Biochemist: An arginine stands out in this site, on a strand surface otherwise rich in methionine. The protein is a transporter from Massilia, or possibly one domain of it, and the binder is a helical miniprotein of 91 residues.

The target: MKKQFFTLIVSTAFASTAAAQITVTNPWIRATVLQQTASGAYLQVRSENNARLVAVNSPLAASVQLHKMEMNGQRMTMREVDAIELPAGATVNLASGGYHVMLSGLKRQLKEGDVVPLSLVVERKKGRLESIVVIAPVKPLTYAGVSGTAAQPIHH

The starting binder: NEAYYAAMPTVWFLVPSIPDKEKREEKKEKLEELLEKIVELGLSEEELDKLVKIILKVILKYYLYPNPSKIENLVEEIFEKMEEFIEEVKQ

Structure prediction before any mutation:
Amino acid sequence: MKKQFFTLIVSTAFASTAAAQITVTNPWIRATVLQQTASGAYLQVRSENNARLVAVNSPLAASVQLHKMEMNGQRMTMREVDAIELPAGATVNLASGGYHVMLSGLKRQLKEGDVVPLSLVVERKKGRLESIVVIAPVKPLTYAGVSGTAAQPIHH
Amino acid sequence: NEAYYAAMPTVWFLVPSIPDKEKREEKKEKLEELLEKIVELGLSEEELDKLVKIILKVILKYYLYPNPSKIENLVEEIFEKMEEFIEEVKQ
Repeated sequence: MKKQFFTLIVSTAFASTAAAQITVTNPWIRATVLQQTASGAYLQVRSENNARLVAVNSPLAASVQLHKMEMNGQRMTMREVDAIELPAGATVNLASGGYHVMLSGLKRQLKEGDVVPLSLVVERKKGRLESIVVIAPVKPLTYAGVSGTAAQPIHH
Repeated sequence: NEAYYAAMPTVWFLVPSIPDKEKREEKKEKLEELLEKIVELGLSEEELDKLVKIILKVILKYYLYPNPSKIENLVEEIFEKMEEFIEEVKQ
């Protein structure tokens, strides 16, 4: 009696897990030269609901920053931002929209064939935080991705 | 130009790797100056792709044949190639 009742409760609890509403695709990181301590991560992220990417973390970096490349007149600058907006249903390309993920204080040289875990922290409505872990392969210095250029976010 | 925004962050990631703060700030300012000159040139996509390939060739040489040269020397070689490219396009 008691064992069968506990089994049903545990099964019901596991069946109630919510499906993830954040999709991360095509993560990758550029290989580094010797003595290089920073690199960029590239990926696409789509949220079914309005959300904000507020942090990225990795065990291989002392810190990870979100940056935006901006033109101030004819001068290009990289400015750190607190978050990247994820409009509902839009695929946000973290490279093509001028946004970049910078890993800093890399603990070792990143070589082609290495894999780097990335944890994306997404803020949802009412400040609820979710973490999504992806594994980013390290690509050659000459890797250009599909087009070699940034793509615009797809707006729904 | 979107190719410019996609390709040039690689150079931006090398400058923070320079350990000496004064040299790091000097190279950051020089990079911004060079990028301003490049923007003023109004490069075609083909010309920008050529510039990117020149820069990556320098980085790849350093990757394949690392020596006791410091990373600030890699950055300076990249800046020299950028300056050479700017002068070639003006001709």

Structural biologist: That arginine is the target's R30. Every structure and effect here comes from a prediction model, with no binding measurements behind it.

Biochemist: The first candidate is Y5W/W12F, in the binder's first helix. What do those positions touch?

Structural biologist: Y5 lies against target M69, and W12 against target M76 and M78. The pair scores below the start, which we keep. W5 still meets M69, but F12 reaches only M78. Lost methionine packing might contribute, though the two effects can't be separated.

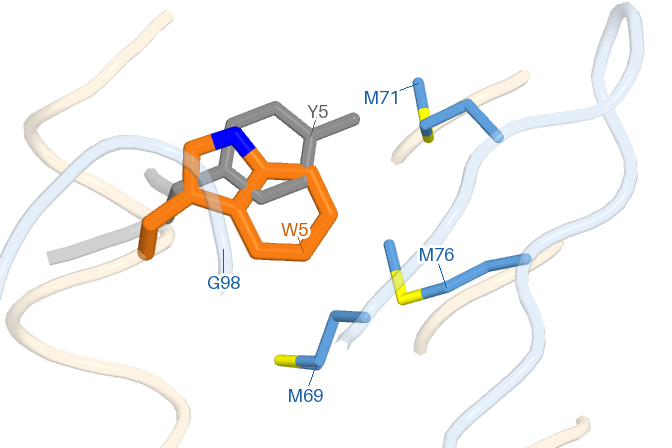
Y5W near target M69, M71 and M76, with the old side chain gray, the new one orange and target residues blue. These views use one predicted model apiece and draw its polar contacts as dashes; the description keeps to bonds found in a majority of the models.

Biochemist: What about E2L/Y5F?

Structural biologist: E2 has no lasting contact, while Y5 rests on target M69. Predicted affinity rises, making this the best design so far. L2 stays clear of the target, and F5 moves onto its M76, plausibly a good setting for a plain nonpolar ring. Elsewhere, binder E36 gains a salt bridge to target R75, and binder L60 settles against target L141 and T142.

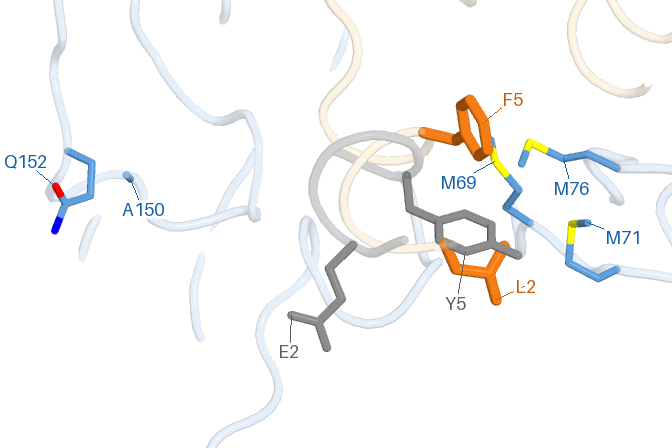
Y5F and E2L, with target M69, M71, M76, A150 and Q152.

Biochemist: Building on that, V39I/L60D/Y62F?

Structural biologist: V39, in helix 2, touches target M71 and Q74. In helix 3, L60 covers target L141 and T142, and Y62 meets target V33. The calculation disfavors the set, so it is dropped. I39 adds target M76, but D60 and F62 both lose contact. A carboxylate is probably a poor partner for the target's leucine.

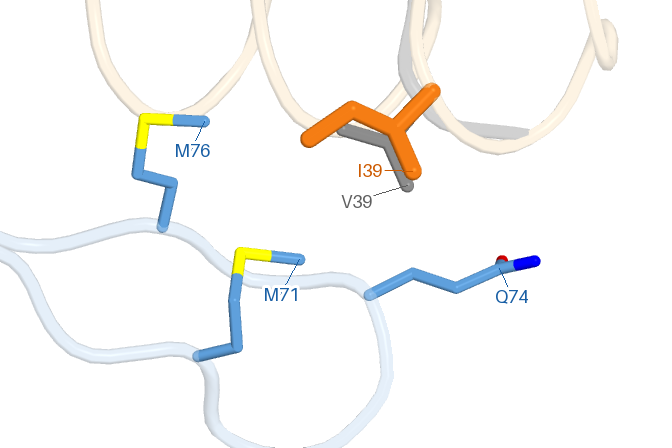
V39I beside target M71, Q74 and M76.

Biochemist: And Y62F/I71V?

Structural biologist: Y62 leans on target V33. I71, in helix 4, lies against target Q35 and Q36, with a backbone hydrogen bond to the former. This is predicted to destabilize the complex and isn't kept. F62 only grazes V33, and V71 hardly reaches the target's Q35, suggesting that both trimmed side chains loosen the hold on this loop.

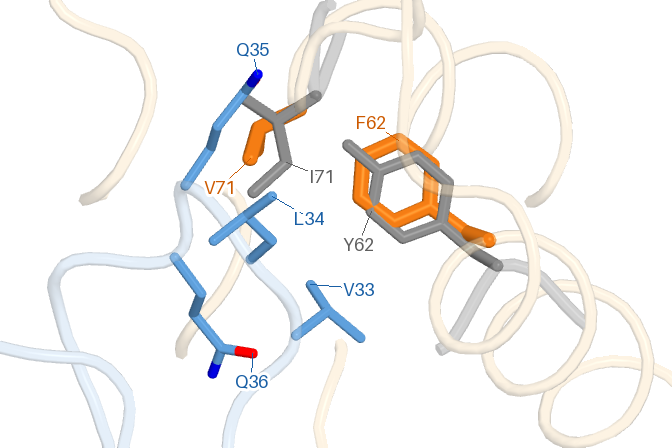
I71V and Y62F along target V33, L34, Q35 and Q36.

Biochemist: What happens with P9E/F13E/L35Q?

Structural biologist: P9 has no stable contact at this stage, F13 covers target A38, S39, G40 and M102, and L35 touches target M76. The trio is expected to enhance affinity and becomes the best design so far. The binder shifts, and both glutamates form salt bridges with target R30 and hydrogen bonds with target Y42. E9 also bonds to target S96, and E13 to target H100 and the G40 backbone. Binder Q35 bonds to the backbone of target M76. Pairing the arginine while satisfying its polar neighbors is a likely benefit, but no substitution is isolated.

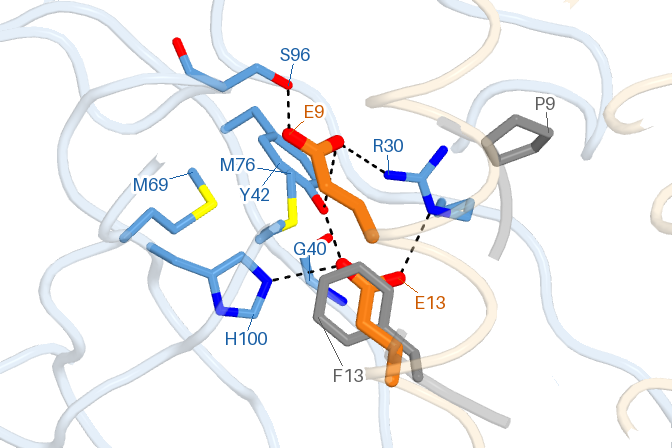
F13E and P9E among target R30, G40, Y42, S96 and H100.

Biochemist: From there, V39I/G42A/L56R?

Structural biologist: V39 now lies on target Q74 and R75, the loop residue G42 brushes target Q74, and L56 touches target V146. Predicted affinity falls, and we keep none of them. I39 has the same partners, A42 has none, and R56 bonds to the backbone of target T142. Binder L43 loses its backbone hydrogen bond to target Q74, so the loop may be disturbed.

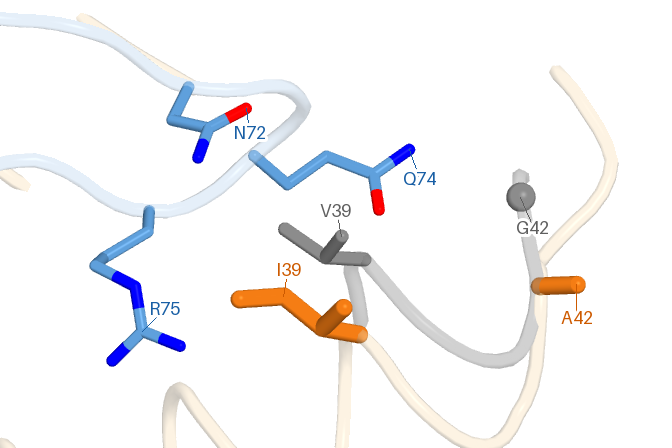
V39I and G42A near target N72, Q74 and R75.

Biochemist: How does E13F/V39I fare?

Structural biologist: E13 links target R30, G40, Y42 and H100, while V39 contacts target Q74 and R75. It scores below the best design so far and is set aside. F13 trades those polar bonds for packing that includes target M78 and M102, and I39 finds nothing new. Either could be responsible, though every candidate with V39I has been disfavored.

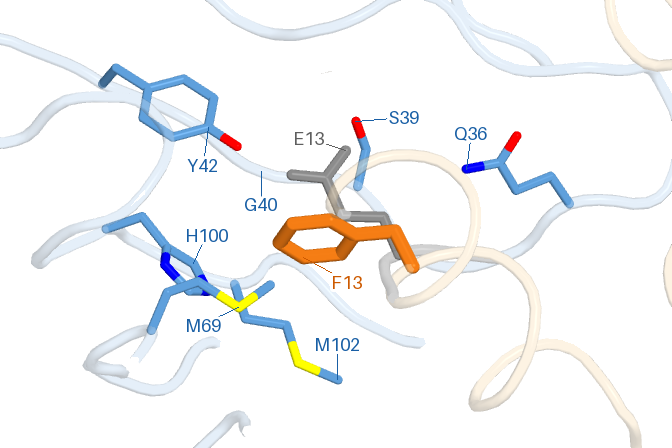
E13F facing target S39, G40, Y42, H100 and M102.

Biochemist: Take E9Y/G42F.

Structural biologist: E9 bonds to target R30, Y42 and S96, and G42 skims target Q74. Predicted affinity is about unchanged, so we stay where we are. F42 makes no lasting contact. Y9 lies among target Y42, M69, M71, M76 and H100 and bonds to the backbone of target A95. Broad aromatic packing may make up for the missing salt bridge.

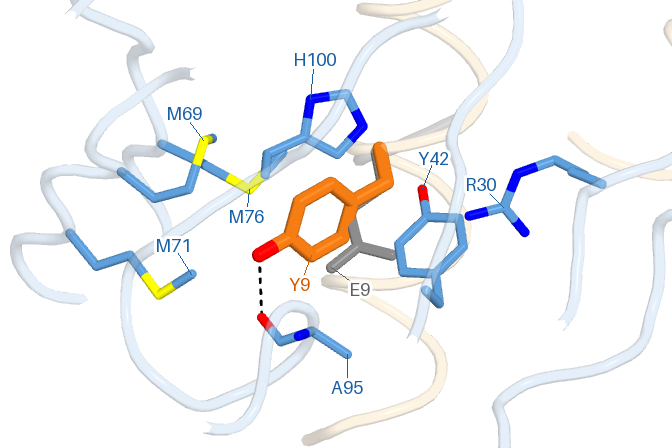
E9Y with target R30, Y42, M69, M71, M76, A95 and H100.

Biochemist: And F5Y/E13F?

Structural biologist: F5 sits on target M71, Q74 and M76, and E13 holds its polar network around target R30. The two designs score about level, and nothing is adopted. Y5 touches target M71 and G97, while F13 again reaches target M78 and M102. Position 13 apparently can exchange polar bonds for nonpolar contact.

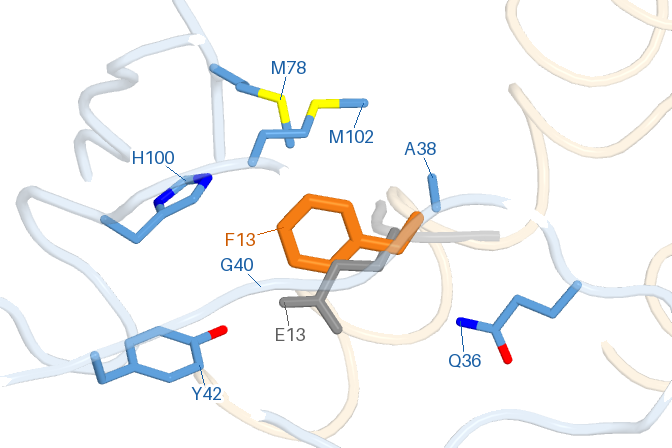
E13F beside target G40, Y42, M78, H100 and M102.

Biochemist: What of F5Y/S17R?

Structural biologist: F5 has those same partners. S17, further along helix 1, nestles against target Q36 and T37 and bonds to the backbone of target T37 and A38. This scores far below the best design so far and is discarded. R17 brings a positive charge near target R30, the binder shifts, and its E9 loses the salt bridge. Since F5Y was tolerated in the previous candidate, the arginine's charge and bulk are the likelier cause.

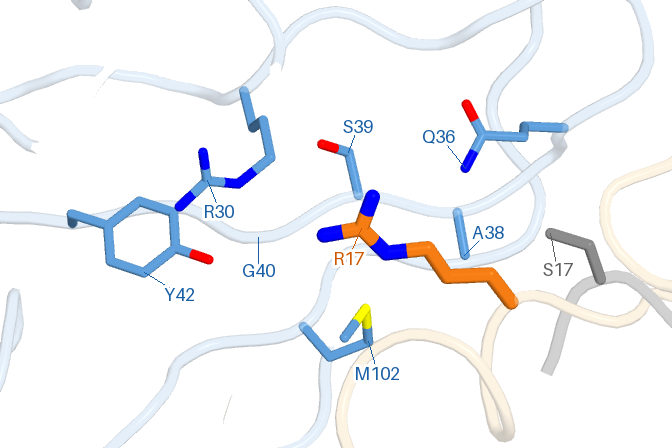
S17R near target R30, Q36, A38 and M102.

Biochemist: Then S17H/E32L?

Structural biologist: S17 makes those backbone bonds, while E32, in helix 2, has no regular partner. Predicted affinity falls sharply, so this isn't retained. The model cannot place the binder reliably, leaving no contacts to interpret. Together with S17R, it suggests there is little room at position 17, although E32L may contribute.

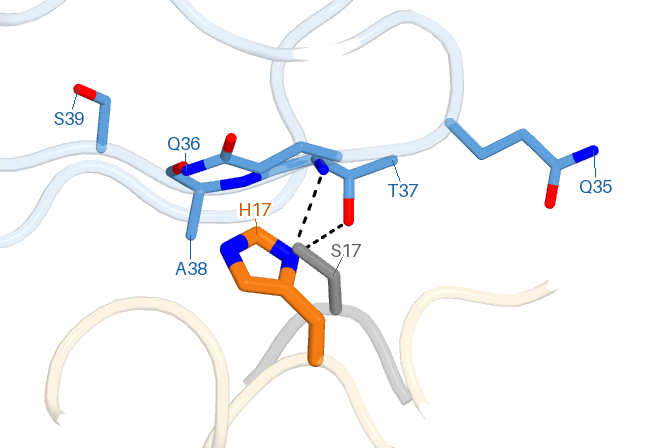
S17H with the target stretch from Q35 to S39.

Biochemist: How about E13F/N67S?

Structural biologist: E13 pairs with target R30, and the loop residue N67 has a backbone hydrogen bond to target Q35. The calculation shows no clear preference, and the best design so far stands. F13 lies against target H100 and M102, and S67 only brushes the target loop. Binder E9 loses its salt bridge, but binder Y63 gains contacts with target A31 and E112, perhaps compensating.

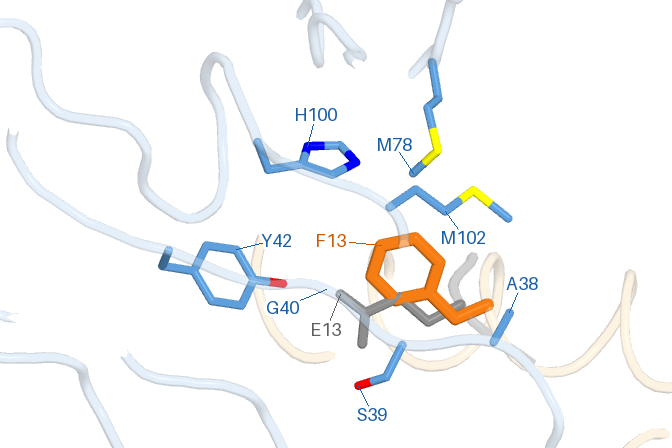
E13F over target S39, G40, H100 and M102.

Biochemist: What does E36L/K70R do?

Structural biologist: E36, in helix 2, forms a salt bridge with target R75, while the loop residue K70 has no firm contact. The pair is expected to reduce affinity and is left behind. L36 still touches R75 but cannot balance its charge, and R70 scarcely meets target Q35. The lost ion pair is the likely cost.

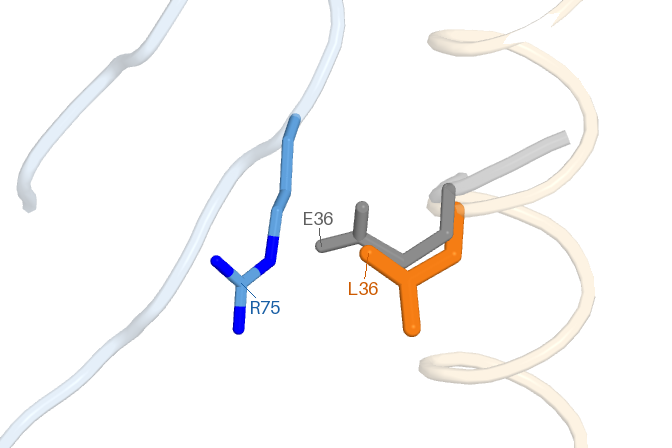
E36L beside target R75.

Biochemist: Consider E9R/T10E/P66L.

Structural biologist: E9 and T10 both bond to target R30, and the loop residue P66 rests on target L34. These are predicted to destabilize the complex greatly, so they go no further. The binder shifts. E10 does form a salt bridge with R30, but R9 abandons the bonds to target R30, Y42 and S96, and L66 loses contact. A cation plausibly suits this spot much less than glutamate or tyrosine.

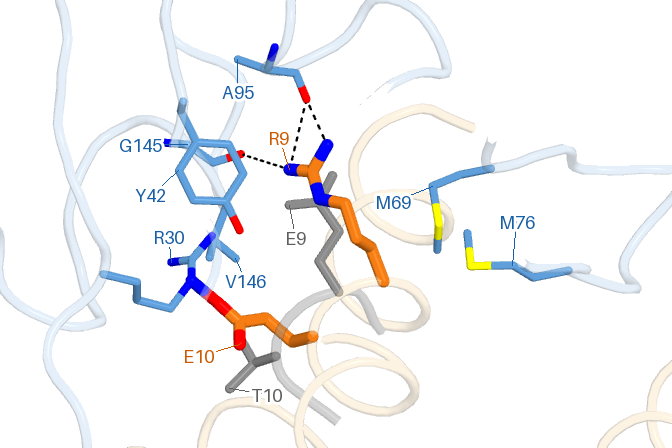
E9R and T10E with target R30, Y42, M69, M76 and A95.

Biochemist: And E13F/Y63F?

Structural biologist: E13 has its usual network at target R30, and Y63, in helix 3, lies against target V33 and L141. The calculation disfavors this pair, and it is not kept. F13 packs much as before, and F63 retains both partners. Several earlier candidates with E13F bond the Y63 side chain to the backbone of target E112, which phenylalanine cannot do, so the hydroxyl may matter.

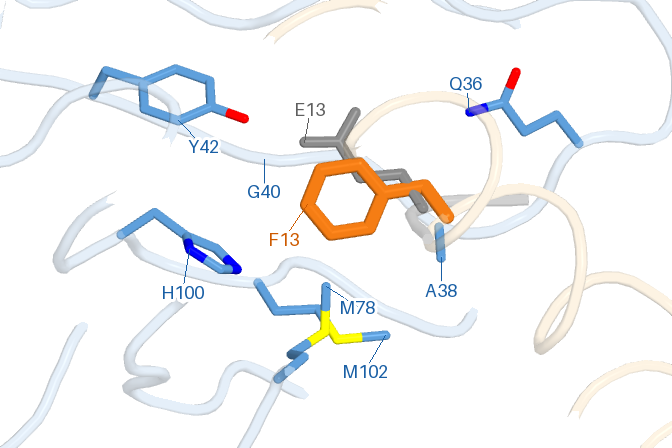
E13F with target A38, G40, M78, H100 and M102.

Biochemist: What about W12F/N67H?

Structural biologist: W12 covers target M76 and M78 and bonds to the M76 backbone, while N67 makes its backbone bond to target Q35. Predicted affinity rises, and this becomes the best design so far. F12 keeps both methionines, unlike in the first candidate, and binder H67 just grazes target L34. Both hydrogen bonds disappear, though binder E32 regains a salt bridge to target R75. The contacts don't clearly explain the gain.

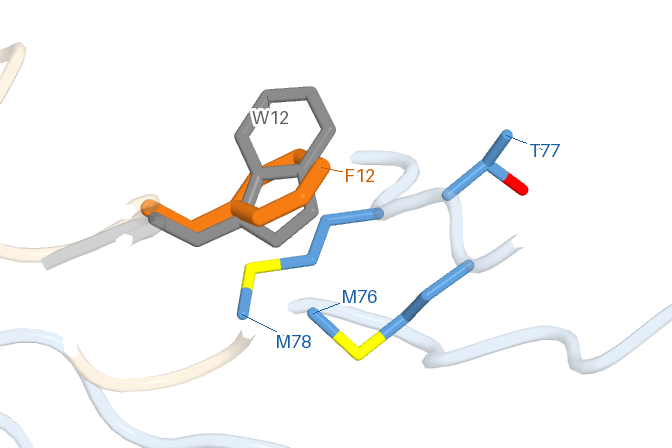
W12F against target M76, T77 and M78.

Biochemist: On that background, P16M/Y62R?

Structural biologist: P16, in helix 1, touches target M102, and Y62 touches target V33. This scores above the best design so far and replaces it. Both new residues keep those partners, while binder F12 leaves target M76 and picks up target H67 and M102. Removing a proline may let the helix seat better, and arginine's long stem may cover the valine, but their shares are unknown.

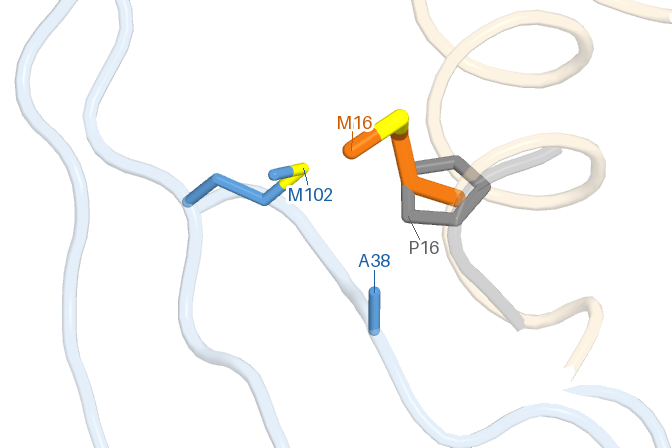
P16M near target A38 and M102.

Biochemist: And A6S/G42N?

Structural biologist: A6 touches target A144, and G42 lightly meets target Q74. Predicted affinity hardly moves, so neither is carried forward. S6 keeps its contact and adds a hydrogen bond to target R30, while N42 remains peripheral. The new bond may merely replace one to water.

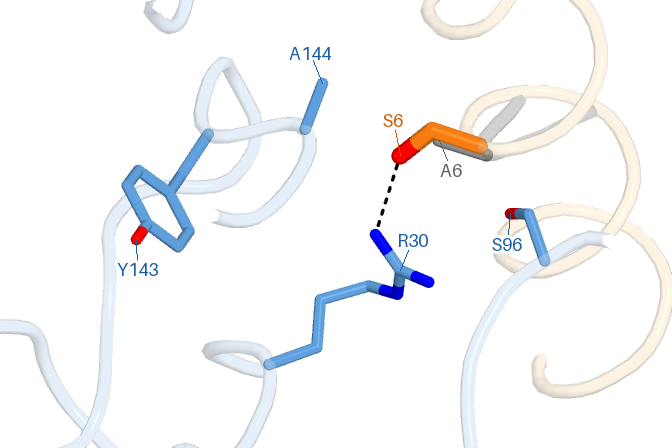
A6S with target R30, S96, Y143 and A144.

Biochemist: Which design comes out best overall?

Structural biologist: The one with E2L/Y5F/P9E/W12F/F13E/P16M/L35Q/Y62R/N67H. It scores far above the start, with a confidently predicted interface.

Its sequence: NLAYFAAMETVFELVMSIPDKEKREEKKEKLEELQEKIVELGLSEEELDKLVKIILKVILKRYLYPHPSKIENLVEEIFEKMEEFIEEVKQ

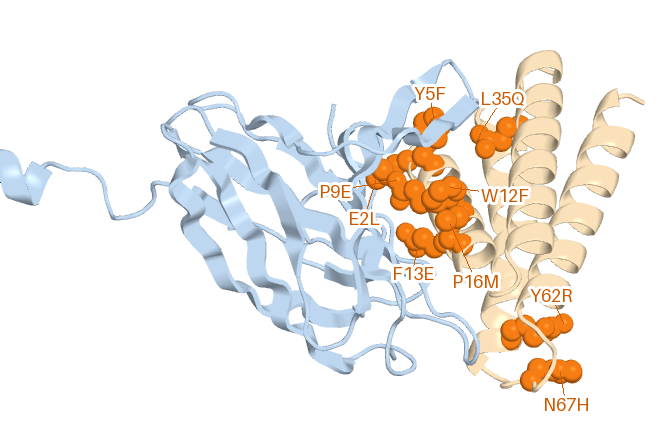
The whole final complex, with the target pale blue, the binder pale orange and side chains that differ from the start as orange spheres.

Biochemist: So what does this target want from a binder?

Structural biologist: The predictions favor a first helix that serves both the arginine and the methionines. Binder E9, T10 and E13 surround target R30, with the glutamates also bonding to target Y42, although tyrosine at 9 or phenylalanine at 13 can score level in some combinations. Nonpolar F5, F12 and M16 on the binder cover target M71, M76, M78 and M102, and a small serine at 17 bonds to the target's backbone.

Around that core, they favor an acid at binder position 36 for target R75, leucine at 60 and tyrosine at 63 against target L141, and isoleucine at 71 against target Q35 and Q36. The clearest things to avoid are bulk at binder position 17 and positive charge near target R30. Candidates with isoleucine at 39, aspartate at 60 or phenylalanine at 62 are also disfavored. Since substitutions always come in groups, each of these preferences remains an inference.